Side-chain changes in an antibody Fv against an HTH domain-containing protein

The target is an HTH domain-containing protein from Gammaproteobacteria, possibly a single domain of it: MIKRLELLRHVAEQQGTLNTRQLAQSLGRDYKNVHTDVSALEEFGLIEKGEKGVLTVPYDEIVIHAGLTEAA

The starting Fv, numbered sequentially along each of its heavy and light chains, is: VH: QVQLPESGPRLVKPSETLSLTCSVSGESISKGYNYWTWIRQHPGKGLEWIGNIHIETGPNYSPSLKTRLTISIDTSKNQFYLRLNSATAADTAVYYCARDGSSFSDDDAIPQGMGVWGQGTTVTVSS VL: DIVMTQSPLSLPVTPGEPASISCRSSQSLLNSDGLNFLDWYLQKPGQSPQLLIYLASNRYSGVPDRFSGSGSGTYFTLKISRVEAEDVGVYYCMQDRGYPYTFGQGTKVEIK

Structure prediction before any mutation:
């Protein structure tokens, strides 16, 4: 989760400049793990692939609500 | 220069645990790019991938061995390990450790495969 | 499991001549980024395996340029443009597209 949020922020900062291989290099992370994270975020609609596979975040802001306790 | 010597007992009795160590020299095992890998080769046969371990995501095991197999890392010793419980004669093989790594350029990183191998250690399971 | 099938299994060669080994997978090795997760290894007699080609077509460091790899999806080829005596051994293709990783049966290359 935290690693995926860091990845998402990094893509948003670099909008449209990095493909998955370049993103892995930029984050200093393993390609296969980064590819998994990108695929999951793409499925959720938080990342989009453009021409030549470059990555964008289609939103200006993403608000994340995380409960620390389970609802009973 | 990265080197991966394997060590451990050469003779294992049936039903006992086969235990091997791969000592990593020339590089920290804590790097997040590498899959530390075990391969074996039965006498006169081809190569069999047994499993690997990644420092962040943990081990992956061949399904045929998964119920008996443990792969682990000790970062303080810069080593990774193979444990195979309940050994049988079918586990007799040469065992290799290998580094499944990445190739880096100025602006990208791609998987490279097993570029570094140990010399191999023969384990015989026999009474 | 992805099954890897090599052809031929035995390849007698004359030094100076070309050689070709094929590898077929039961599932595509191509991922969504256009990478083919197919590697080639050589095991010379009495030695550990050594990496020749990764991602179908990239030569590993120190591998002579007489070795080349090609193919995509489910069919791959390793070529040696001019075989040398030091090239004898067993050649393996391997997929690392999906767990468990699997090798082909091997192709024994020997001087006839």
């Amino acid at each position: 989760m935290i690693k995926r949020l860091e990845l998402l922020r990094h893509v948003a900062e670099q909008q449209g400049t990095l493909n998955t291989r370049q993103l892995a290099q930029s984050l200093g992370r393993d390609y296969k793990n980064v590819h998994t994270d990108v695929s999951a975020l793409e499925e959720f609609g938080l990342i989009e692939k453009g021409e030549k596979g470059v990555l964008t975040v289609p939103y200006d802001e993403i608000v994340i609500h995380a409960g620390l306790t389970e609802a009973a | 220069q990265v080197q991966l010597p394997e060590s451990g007992p050469r003779l294992v009795k049936p039903s006992e645990t086969l235990s091997l160590t791969c000592s990593v020299s020339g590089e920290s095992i804590s790097k997040g790019y590498n899959y530390w890998t075990w391969i074996r080769q039965h006498p006169g046969k081809g190569l069999e991938w047994i499993g690997n371990i990644h420092i962040e995501t943990g081990p992956n095991y061949s399904p045929s061995l998964k119920t008996r197999l443990t792969i682990s890392i000790d970062t303080s010793k810069n080593q990774f390990y193979l444990r195979l419980n309940s050994a049988t004669a079918a586990d007799t093989a040469v065992y290799y450790c290998a580094r499944d790594g990445s190739s880096f350029s100025d602006d990208d990183a791609i998987p490279q495969g097993m570029g570094v191998w140990g010399q191999g250690t023969t384990v015989t399971v026999s009474s | 499991d992805i099954v890897m099938t090599q052809s031929p299994l035995s390849l007698p060669v004359t030094p100076g001549e070309p050689a070709s080994i094929s590898c077929r997978s039961s599932q595509s090795l191509l991922n969504s980024d256009g990478l083919n997760f197919l590697d080639w290894y050589l095991q010379k007699p009495g030695q550990s395996p050594q990496l020749l080609i990764y991602l179908a077509s990239n030569r590993y460091s120190g591998v002579p340029d007489r070795f080349s790899g090609s193919g995509s999806g489910t069919y791959f080829t390793l070529k040696i443009s001019r075989v040398e005596a030091e090239d004898v051994g067993v050649y393996y293709c391997m997929q690392d597209r999906g767990y468990p990783y699997t090798f082909g049966q091997g192709t024994k290359v020997e001087i006839k």

All structures here are computed, and every statement about binding rests on a prediction for the interface, not on a measurement.

Round 1. The changes are heavy G32->N, heavy Y35->F and light D33->W. Heavy G32 only grazes target D30, while heavy Y35 rests on D30 and hydrogen bonds to it and to target N33. Light D33 hydrogen bonds to target Y31 and forms a salt bridge with target K49. The variant is far less likely to bind, by the model, and has no reliable pose. Phenylalanine lacks the tyrosine hydroxyl, and tryptophan puts a large neutral ring where an acid meets a lysine. Either could be costly, but the effects cannot be separated.

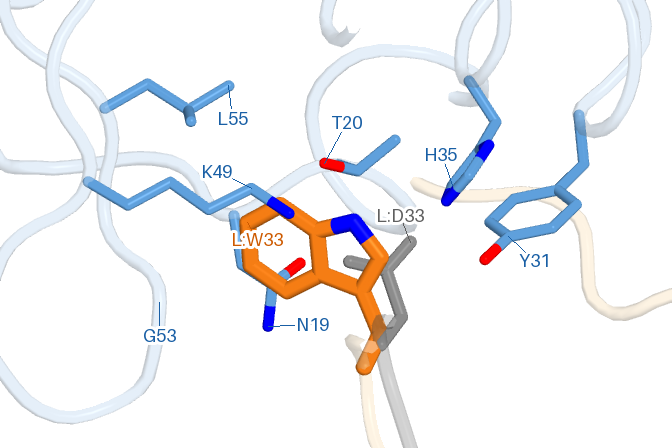
Light D33->W is overlaid on the earlier pose, with the old side chain in gray, the new one in orange and target residues, including T20, Y31, H35 and K49, in blue. Only one of the repeated predictions is pictured each time, with dashes for its possible hydrogen bonds; some don't hold up in repeat predictions, and the text doesn't count them.

Round 2. CDR-H3 receives heavy S102->N, D108->Y and A109->I. Heavy S102 has only a faint contact with target D30. Heavy D108 lies against target R21 and Q22 and pairs its charge with R21, and heavy A109 touches target Q25 and makes a backbone-to-backbone hydrogen bond with R21. This design is predicted to bind better and becomes the running best. Heavy N102 hydrogen bonds to target D30 and the backbone of Y31. Heavy Y108 gives up the salt bridge but still packs against R21, while heavy I109 keeps the backbone bond and covers target A24 as well as Q25. New hydrogen bonds also join heavy Y33 to the target G28 backbone, light S32 to target K49, and light D33 to target T20. A longer polar side chain and fuller packing on the target helix probably outweigh the lost charge pair, though no single change can be credited.

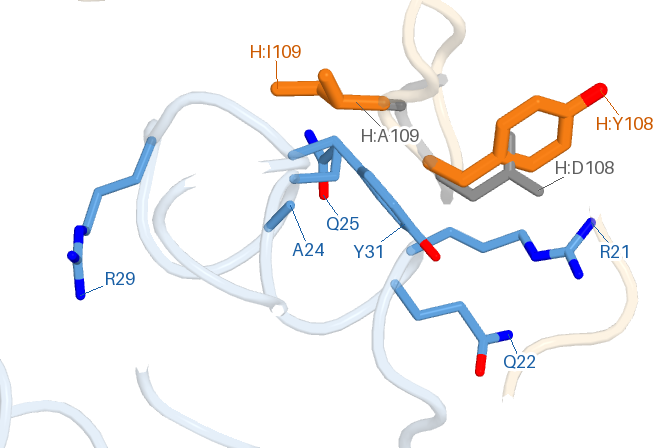
Heavy A109->I and D108->Y are shown with target R21, Q22, A24, Q25, R29 and Y31.

Round 3. Heavy D106->N alters a CDR-H3 residue whose backbone hydrogen bonds to target Q25. Predicted binding is much worse, and the model cannot place the Fv with confidence. The contacts do not explain this, since asparagine offers the same backbone. The acid may help shape the loop or attract a target surface rich in basic residues.

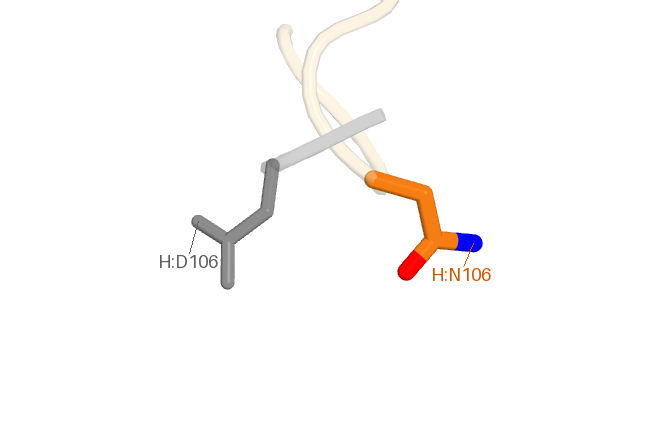
Heavy D106->N is overlaid on the earlier pose, with no target residue near enough to be drawn.

Round 4. Heavy E56->R in CDR-H2 is combined with light D96->Y in CDR-L3. Both original acids form salt bridges, heavy E56 with target K3 and light D96 with target K32. By the model, the pair leaves the Fv far less likely to bind, and no dependable pose emerges. Arginine would face a like charge at K3, and tyrosine cannot balance the charge of K32. Both lysines plausibly favor acidic partners, although one change could account for the whole drop.

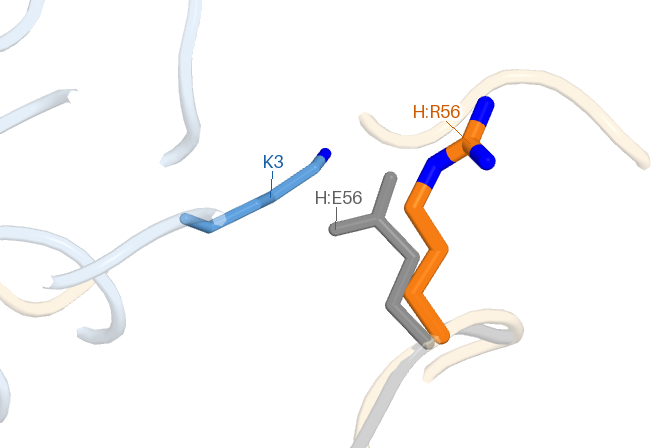
Heavy E56->R is superimposed on the earlier pose beside target K3.

Round 5. The changes are heavy Y33->L and light Y101->A. Heavy Y33, in CDR-H1, lies on the target loop at G28 and R29 and hydrogen bonds to the G28 backbone. Light Y101, in CDR-L3, hydrogen bonds to target K32. The variant is predicted to bind far worse, and its placement is uncertain. Neither replacement has a ring or a hydroxyl, so packing and hydrogen bonding probably both suffer.

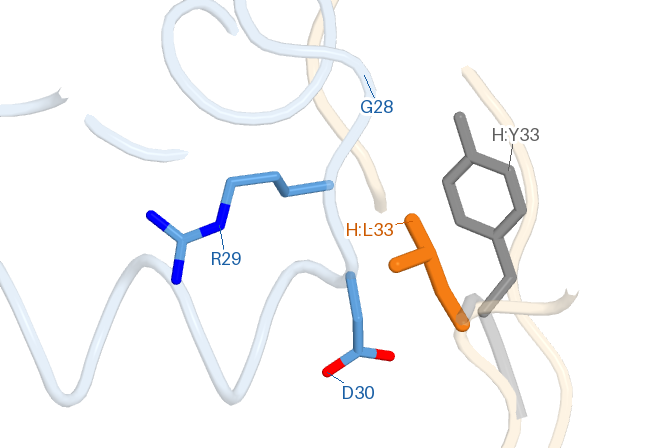
Heavy Y33->L is overlaid on the earlier pose with target G28, R29 and D30.

Round 6. Heavy Y33->Q changes only the tyrosine that covers target G28 and R29. Binding becomes much less likely, by the model, which finds no convincing pose. Glutamine can form hydrogen bonds, so polarity alone appears insufficient. A flat, rigid ring is probably a better match for the exposed backbone around a glycine.

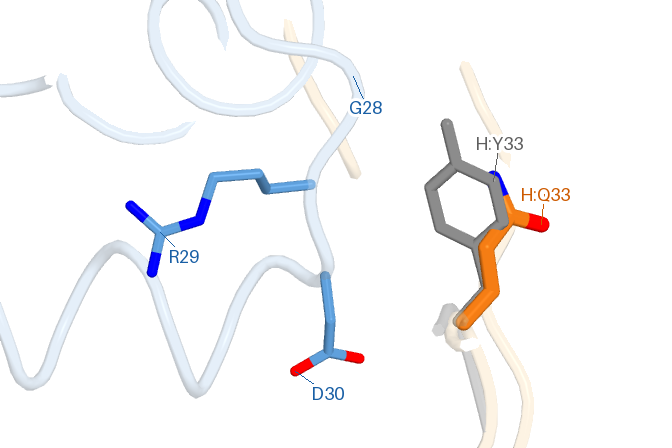
Heavy Y33->Q is set on the earlier pose next to target G28, R29 and D30.

Round 7. Heavy Y33->W puts a larger aromatic side chain at the same site on target G28 and R29. The design is predicted to bind worse, though the drop is smaller than with glutamine. Heavy W33 still rests on G28, but loses the hydrogen bond and the contact with R29. A ring seems to supply part of what this site needs, with the shape and hydroxyl of tyrosine supplying the rest.

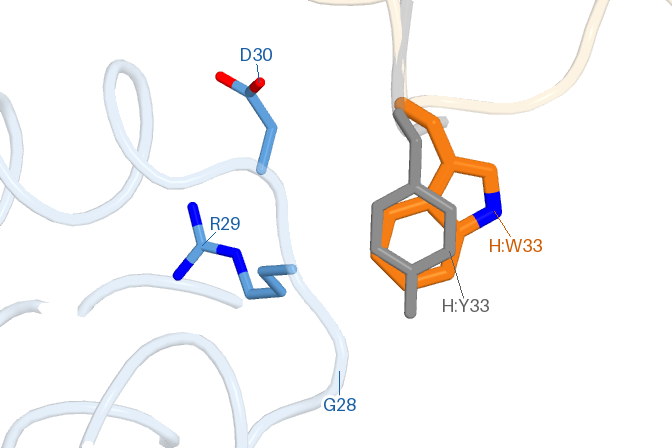
Heavy Y33->W is shown against target G28, R29 and D30.

Round 8. Light S32->D replaces a CDR-L1 serine that hydrogen bonds to target H35 and K49. The resulting Fv is more likely to bind, by the model, and takes over as the running best. Light D32 keeps the bond to H35 and forms a salt bridge with K49, which lies on a target strand. Its neighbor, light D33, gives up its salt bridge with K49 and its contacts with T20, pairing instead with target R21 and packing on Y31. Having a separate acid for each basic residue probably outweighs the repulsion between light D32 and nearby target E42.

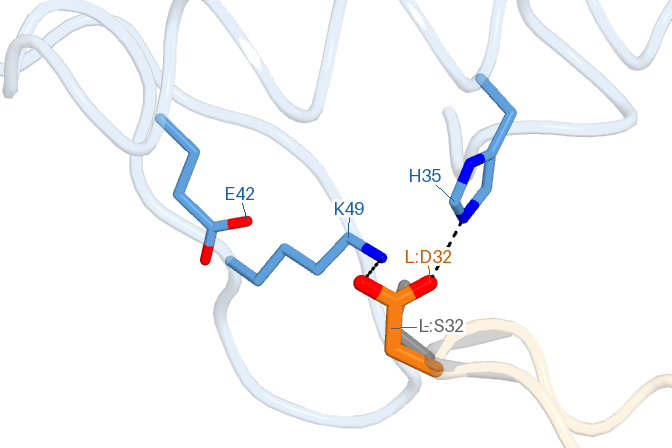
Light S32->D is shown with target H35, E42 and K49.

Round 9. The changes are heavy Y35->R, H54->N and D107->T. At this stage heavy Y35 and H54 each hydrogen bond to target N33, and heavy D107 just brushes target R21, Q22 and Q25. Predicted binding is about the same, so the running best stays. Heavy R35 adds a salt bridge with target D30 and packs on K32, both it and heavy N54 bond to N33, and heavy T107 remains peripheral. Heavy E56 gains a hydrogen bond to target N33, heavy I109 reaches target G28, and the light D96 backbone bonds to target K32. However, heavy Y33 loses its hold on G28 and R29, which may cancel these gains.

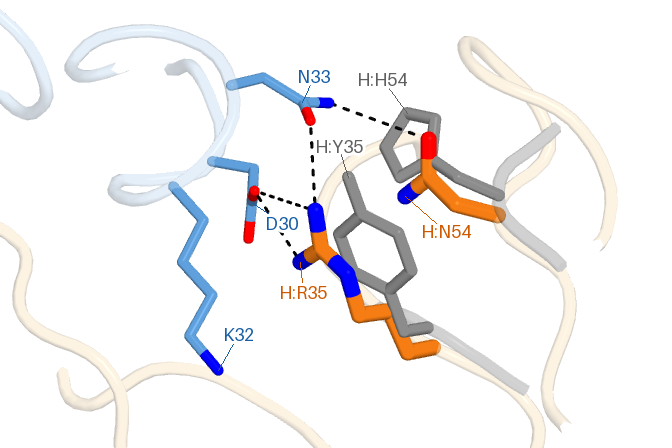
Heavy Y35->R and H54->N are shown with target D30, K32 and N33.

Round 10. Heavy K31->N and N60->D accompany light D32->S. Neither heavy residue has a lasting contact with the target, whereas light D32 bonds to target H35 and K49 close to E42. The model rates this variant far less likely to bind and gives no trustworthy pose. Losing the K49 salt bridge probably contributes, but earlier designs hold a pose with serine here. The heavy changes may therefore act indirectly, in a way the contacts do not show.

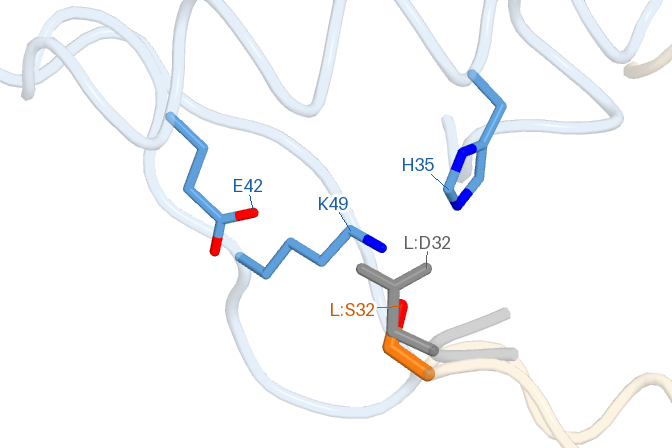
Light D32->S is overlaid on the earlier pose with target H35, E42 and K49.

Round 11. Light D32->E lengthens, by one methylene, the acid that meets target H35 and K49. The Fv is predicted to bind much worse. Light E32 retains the H35 hydrogen bond but not the K49 salt bridge. Light D33 also loses its salt bridge with target R21 and its packing on Y31, and heavy N102 no longer packs on target D30. Since the charge is unchanged, the site appears to depend on the shorter reach of aspartate.

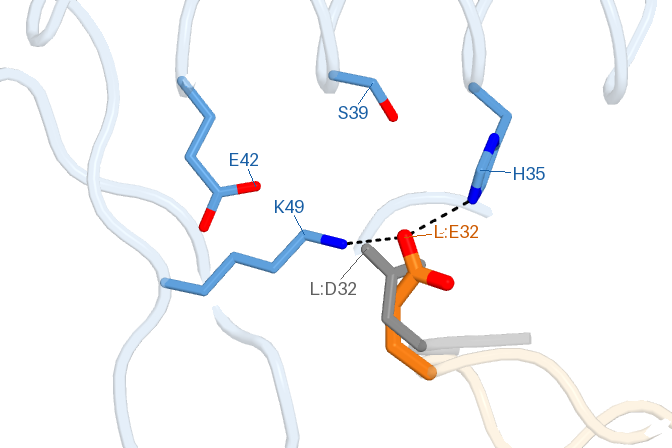
Light D32->E is shown among target H35, S39, E42 and K49.

Round 12. CDR-H1 receives heavy S30->T and Y35->R. Heavy S30 makes no stable contact with the target, and heavy Y35 hydrogen bonds to target N33. Predicted binding is better, making this design the running best. Heavy T30 stays off the target, while heavy R35 keeps the N33 bond, forms a salt bridge with target D30 and lies against K32. Light D33 gains a hydrogen bond to the target R21 backbone, and the light D96 backbone gains one to K32, although heavy N102 loses its packing on D30. Unlike in round 9, heavy Y33 keeps its contacts. Pairing arginine with the target acid is the likeliest source of the gain, but an indirect effect of threonine cannot be excluded.

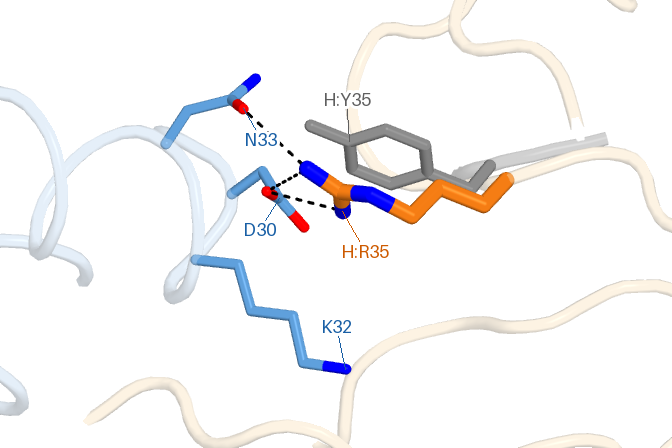
Heavy Y35->R is shown with target D30, K32 and N33.

Round 13. Heavy R35->Y, Y108->D and I109->A restore starting residues. Heavy R35 engages target D30, K32 and N33, heavy Y108 rests on target R21, and heavy I109 bonds to the R21 backbone and covers A24 and Q25. Together the reversions make binding far less likely, by the model. Heavy Y35 packs on D30 and hydrogen bonds to it, but offers no charge. Heavy D108 and A109 touch the same target residues as before, with smaller side chains and without recovering the original salt bridge to R21. Heavy Y33 also comes away from G28 and R29. The loss probably reflects both the missing charge pair and thinner packing, in unknown shares.

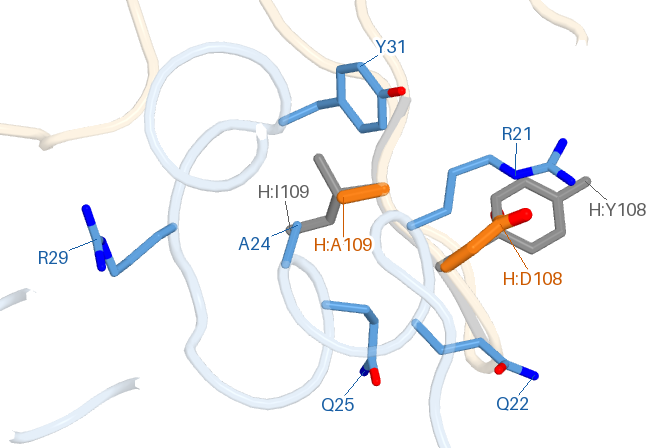
Heavy I109->A and Y108->D are shown with target R21, Q22, A24, Q25, R29 and Y31.

Round 14. The changes are light L35->I and D96->Q. Light L35, in CDR-L1, packs against target R21 and Y31, and light D96 holds target K32 through a salt bridge and a backbone hydrogen bond. This variant is predicted to bind far worse and lacks a credible pose. Glutamine removes the charge facing K32, as tyrosine does in round 4, and the earlier branch in the isoleucine side chain may fit poorly. Neither change is tested alone.

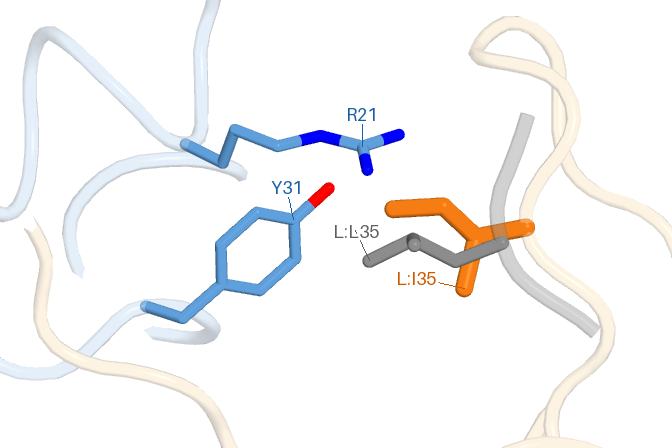
Light L35->I is superimposed on the earlier pose beside target R21 and Y31.

Round 15. Heavy P111->K replaces a CDR-H3 proline that sits against target Y31 and K32. By the model, the Fv is much less likely to bind. Heavy K111 finds no lasting contact. Light F37 now touches Y31, but heavy N102 loses its bond to the Y31 backbone, heavy I109 its backbone bond to R21, and heavy I110 its packing on R21. Such widespread losses suggest that proline holds the loop in shape, and a positive charge near K32 may add to the cost.

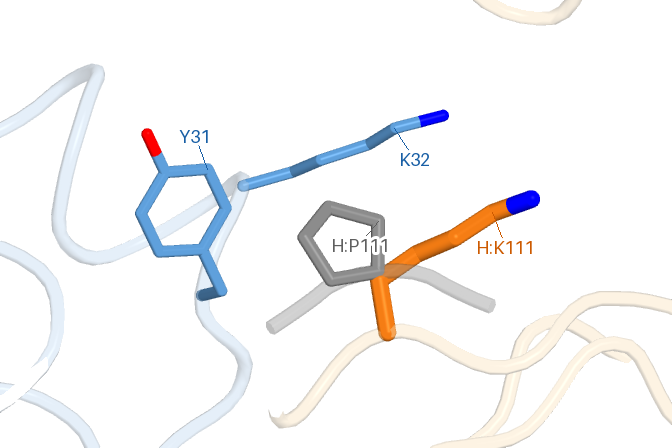
Heavy P111->K is shown with target Y31 and K32.

Round 16. Light Y101->K changes the tyrosine that hydrogen bonds to target K32. Predicted binding is worse. Light K101 places a positive charge near K32 in place of that bond. Heavy N102 regains packing on target D30, while light D33 loses its bond to the R21 backbone. The missing hydrogen bond and the repulsion between lysines are the probable causes.

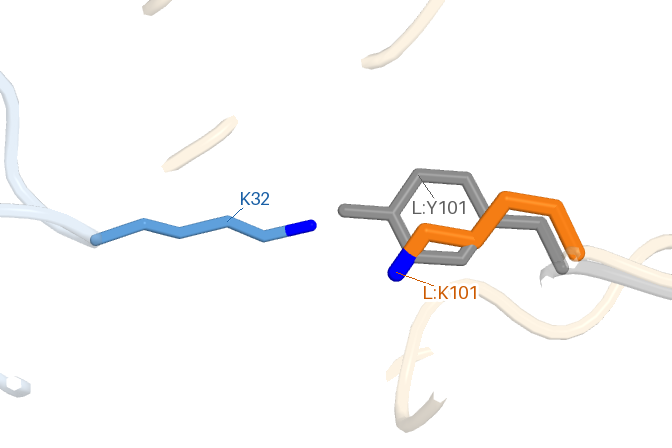
Light Y101->K is shown beside target K32.

Round 17. Heavy T57->S is combined with light D32->G and Y101->G. Heavy T57, in CDR-H2, skims target N33, light D32 engages target H35 and K49, and light Y101 bonds to target K32. The design is predicted to bind far worse. Heavy S57 keeps the marginal contact, but light G32 scarcely reaches H35 and K49, and light G101 has no stable partner. Target K32 also loses the packing of heavy P111 and the backbone bond from light D96. The glycines probably account for most of the drop, since they remove interacting side chains and may loosen their loops.

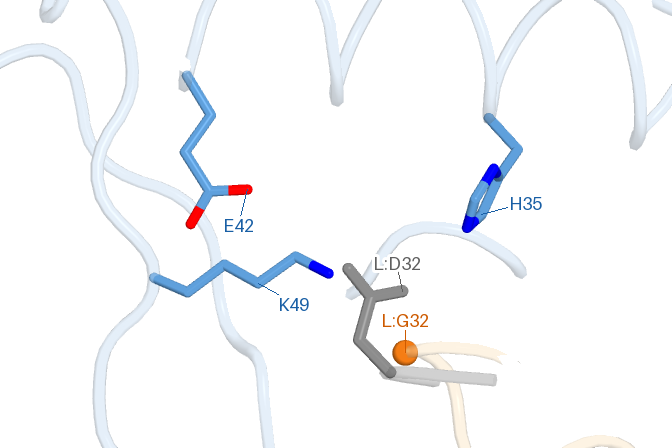
Light D32->G is shown with target H35, E42 and K49.

The best design overall comes from round 12 and carries heavy S30->T, Y35->R, S102->N, D108->Y and A109->I with light S32->D. It has a confidently modelled interface and is predicted to bind far better than the starting Fv.

Its sequence is: VH: QVQLPESGPRLVKPSETLSLTCSVSGESITKGYNRWTWIRQHPGKGLEWIGNIHIETGPNYSPSLKTRLTISIDTSKNQFYLRLNSATAADTAVYYCARDGNSFSDDYIIPQGMGVWGQGTTVTVSS VL: DIVMTQSPLSLPVTPGEPASISCRSSQSLLNDDGLNFLDWYLQKPGQSPQLLIYLASNRYSGVPDRFSGSGSGTYFTLKISRVEAEDVGVYYCMQDRGYPYTFGQGTKVEIK

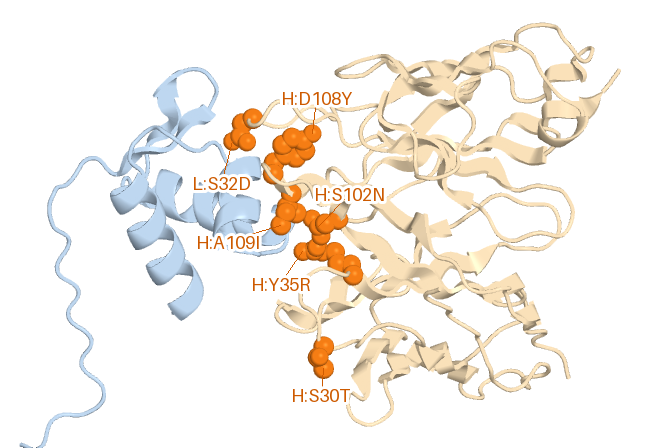
The final complex is shown with the target in pale blue, the Fv in pale orange and side chains that differ from the start as orange spheres.

For this target, the predictions favor acids facing the basic residues: heavy E56 at target K3, light D96 at K32, light D33 at R21 and light D32 at K49. The evidence is most direct at light 32, where aspartate does better than serine or glutamate. Around target D30 and N33 they favor hydrogen bond donors, namely heavy R35, N102 and H54, with the arginine also supplying a positive charge. Light Y101 offers target K32 a neutral hydrogen bond partner.

Packing is favored from heavy Y33 on the target loop at G28 and R29, from heavy Y108, I109 and I110 along the helix from R21 to Q25, and from heavy P111 and light L35 and F37 around target Y31 and K32. Several of these preferences rest on combined changes or on modelled contacts alone.

The predictions argue against lysine at heavy 111 or light 101, against removing the acids that pair with target lysines, and against replacing heavy Y33, even with another large ring. They also warn against changes that look conservative, since light D32->E and heavy D106->N each sharply lower predicted binding.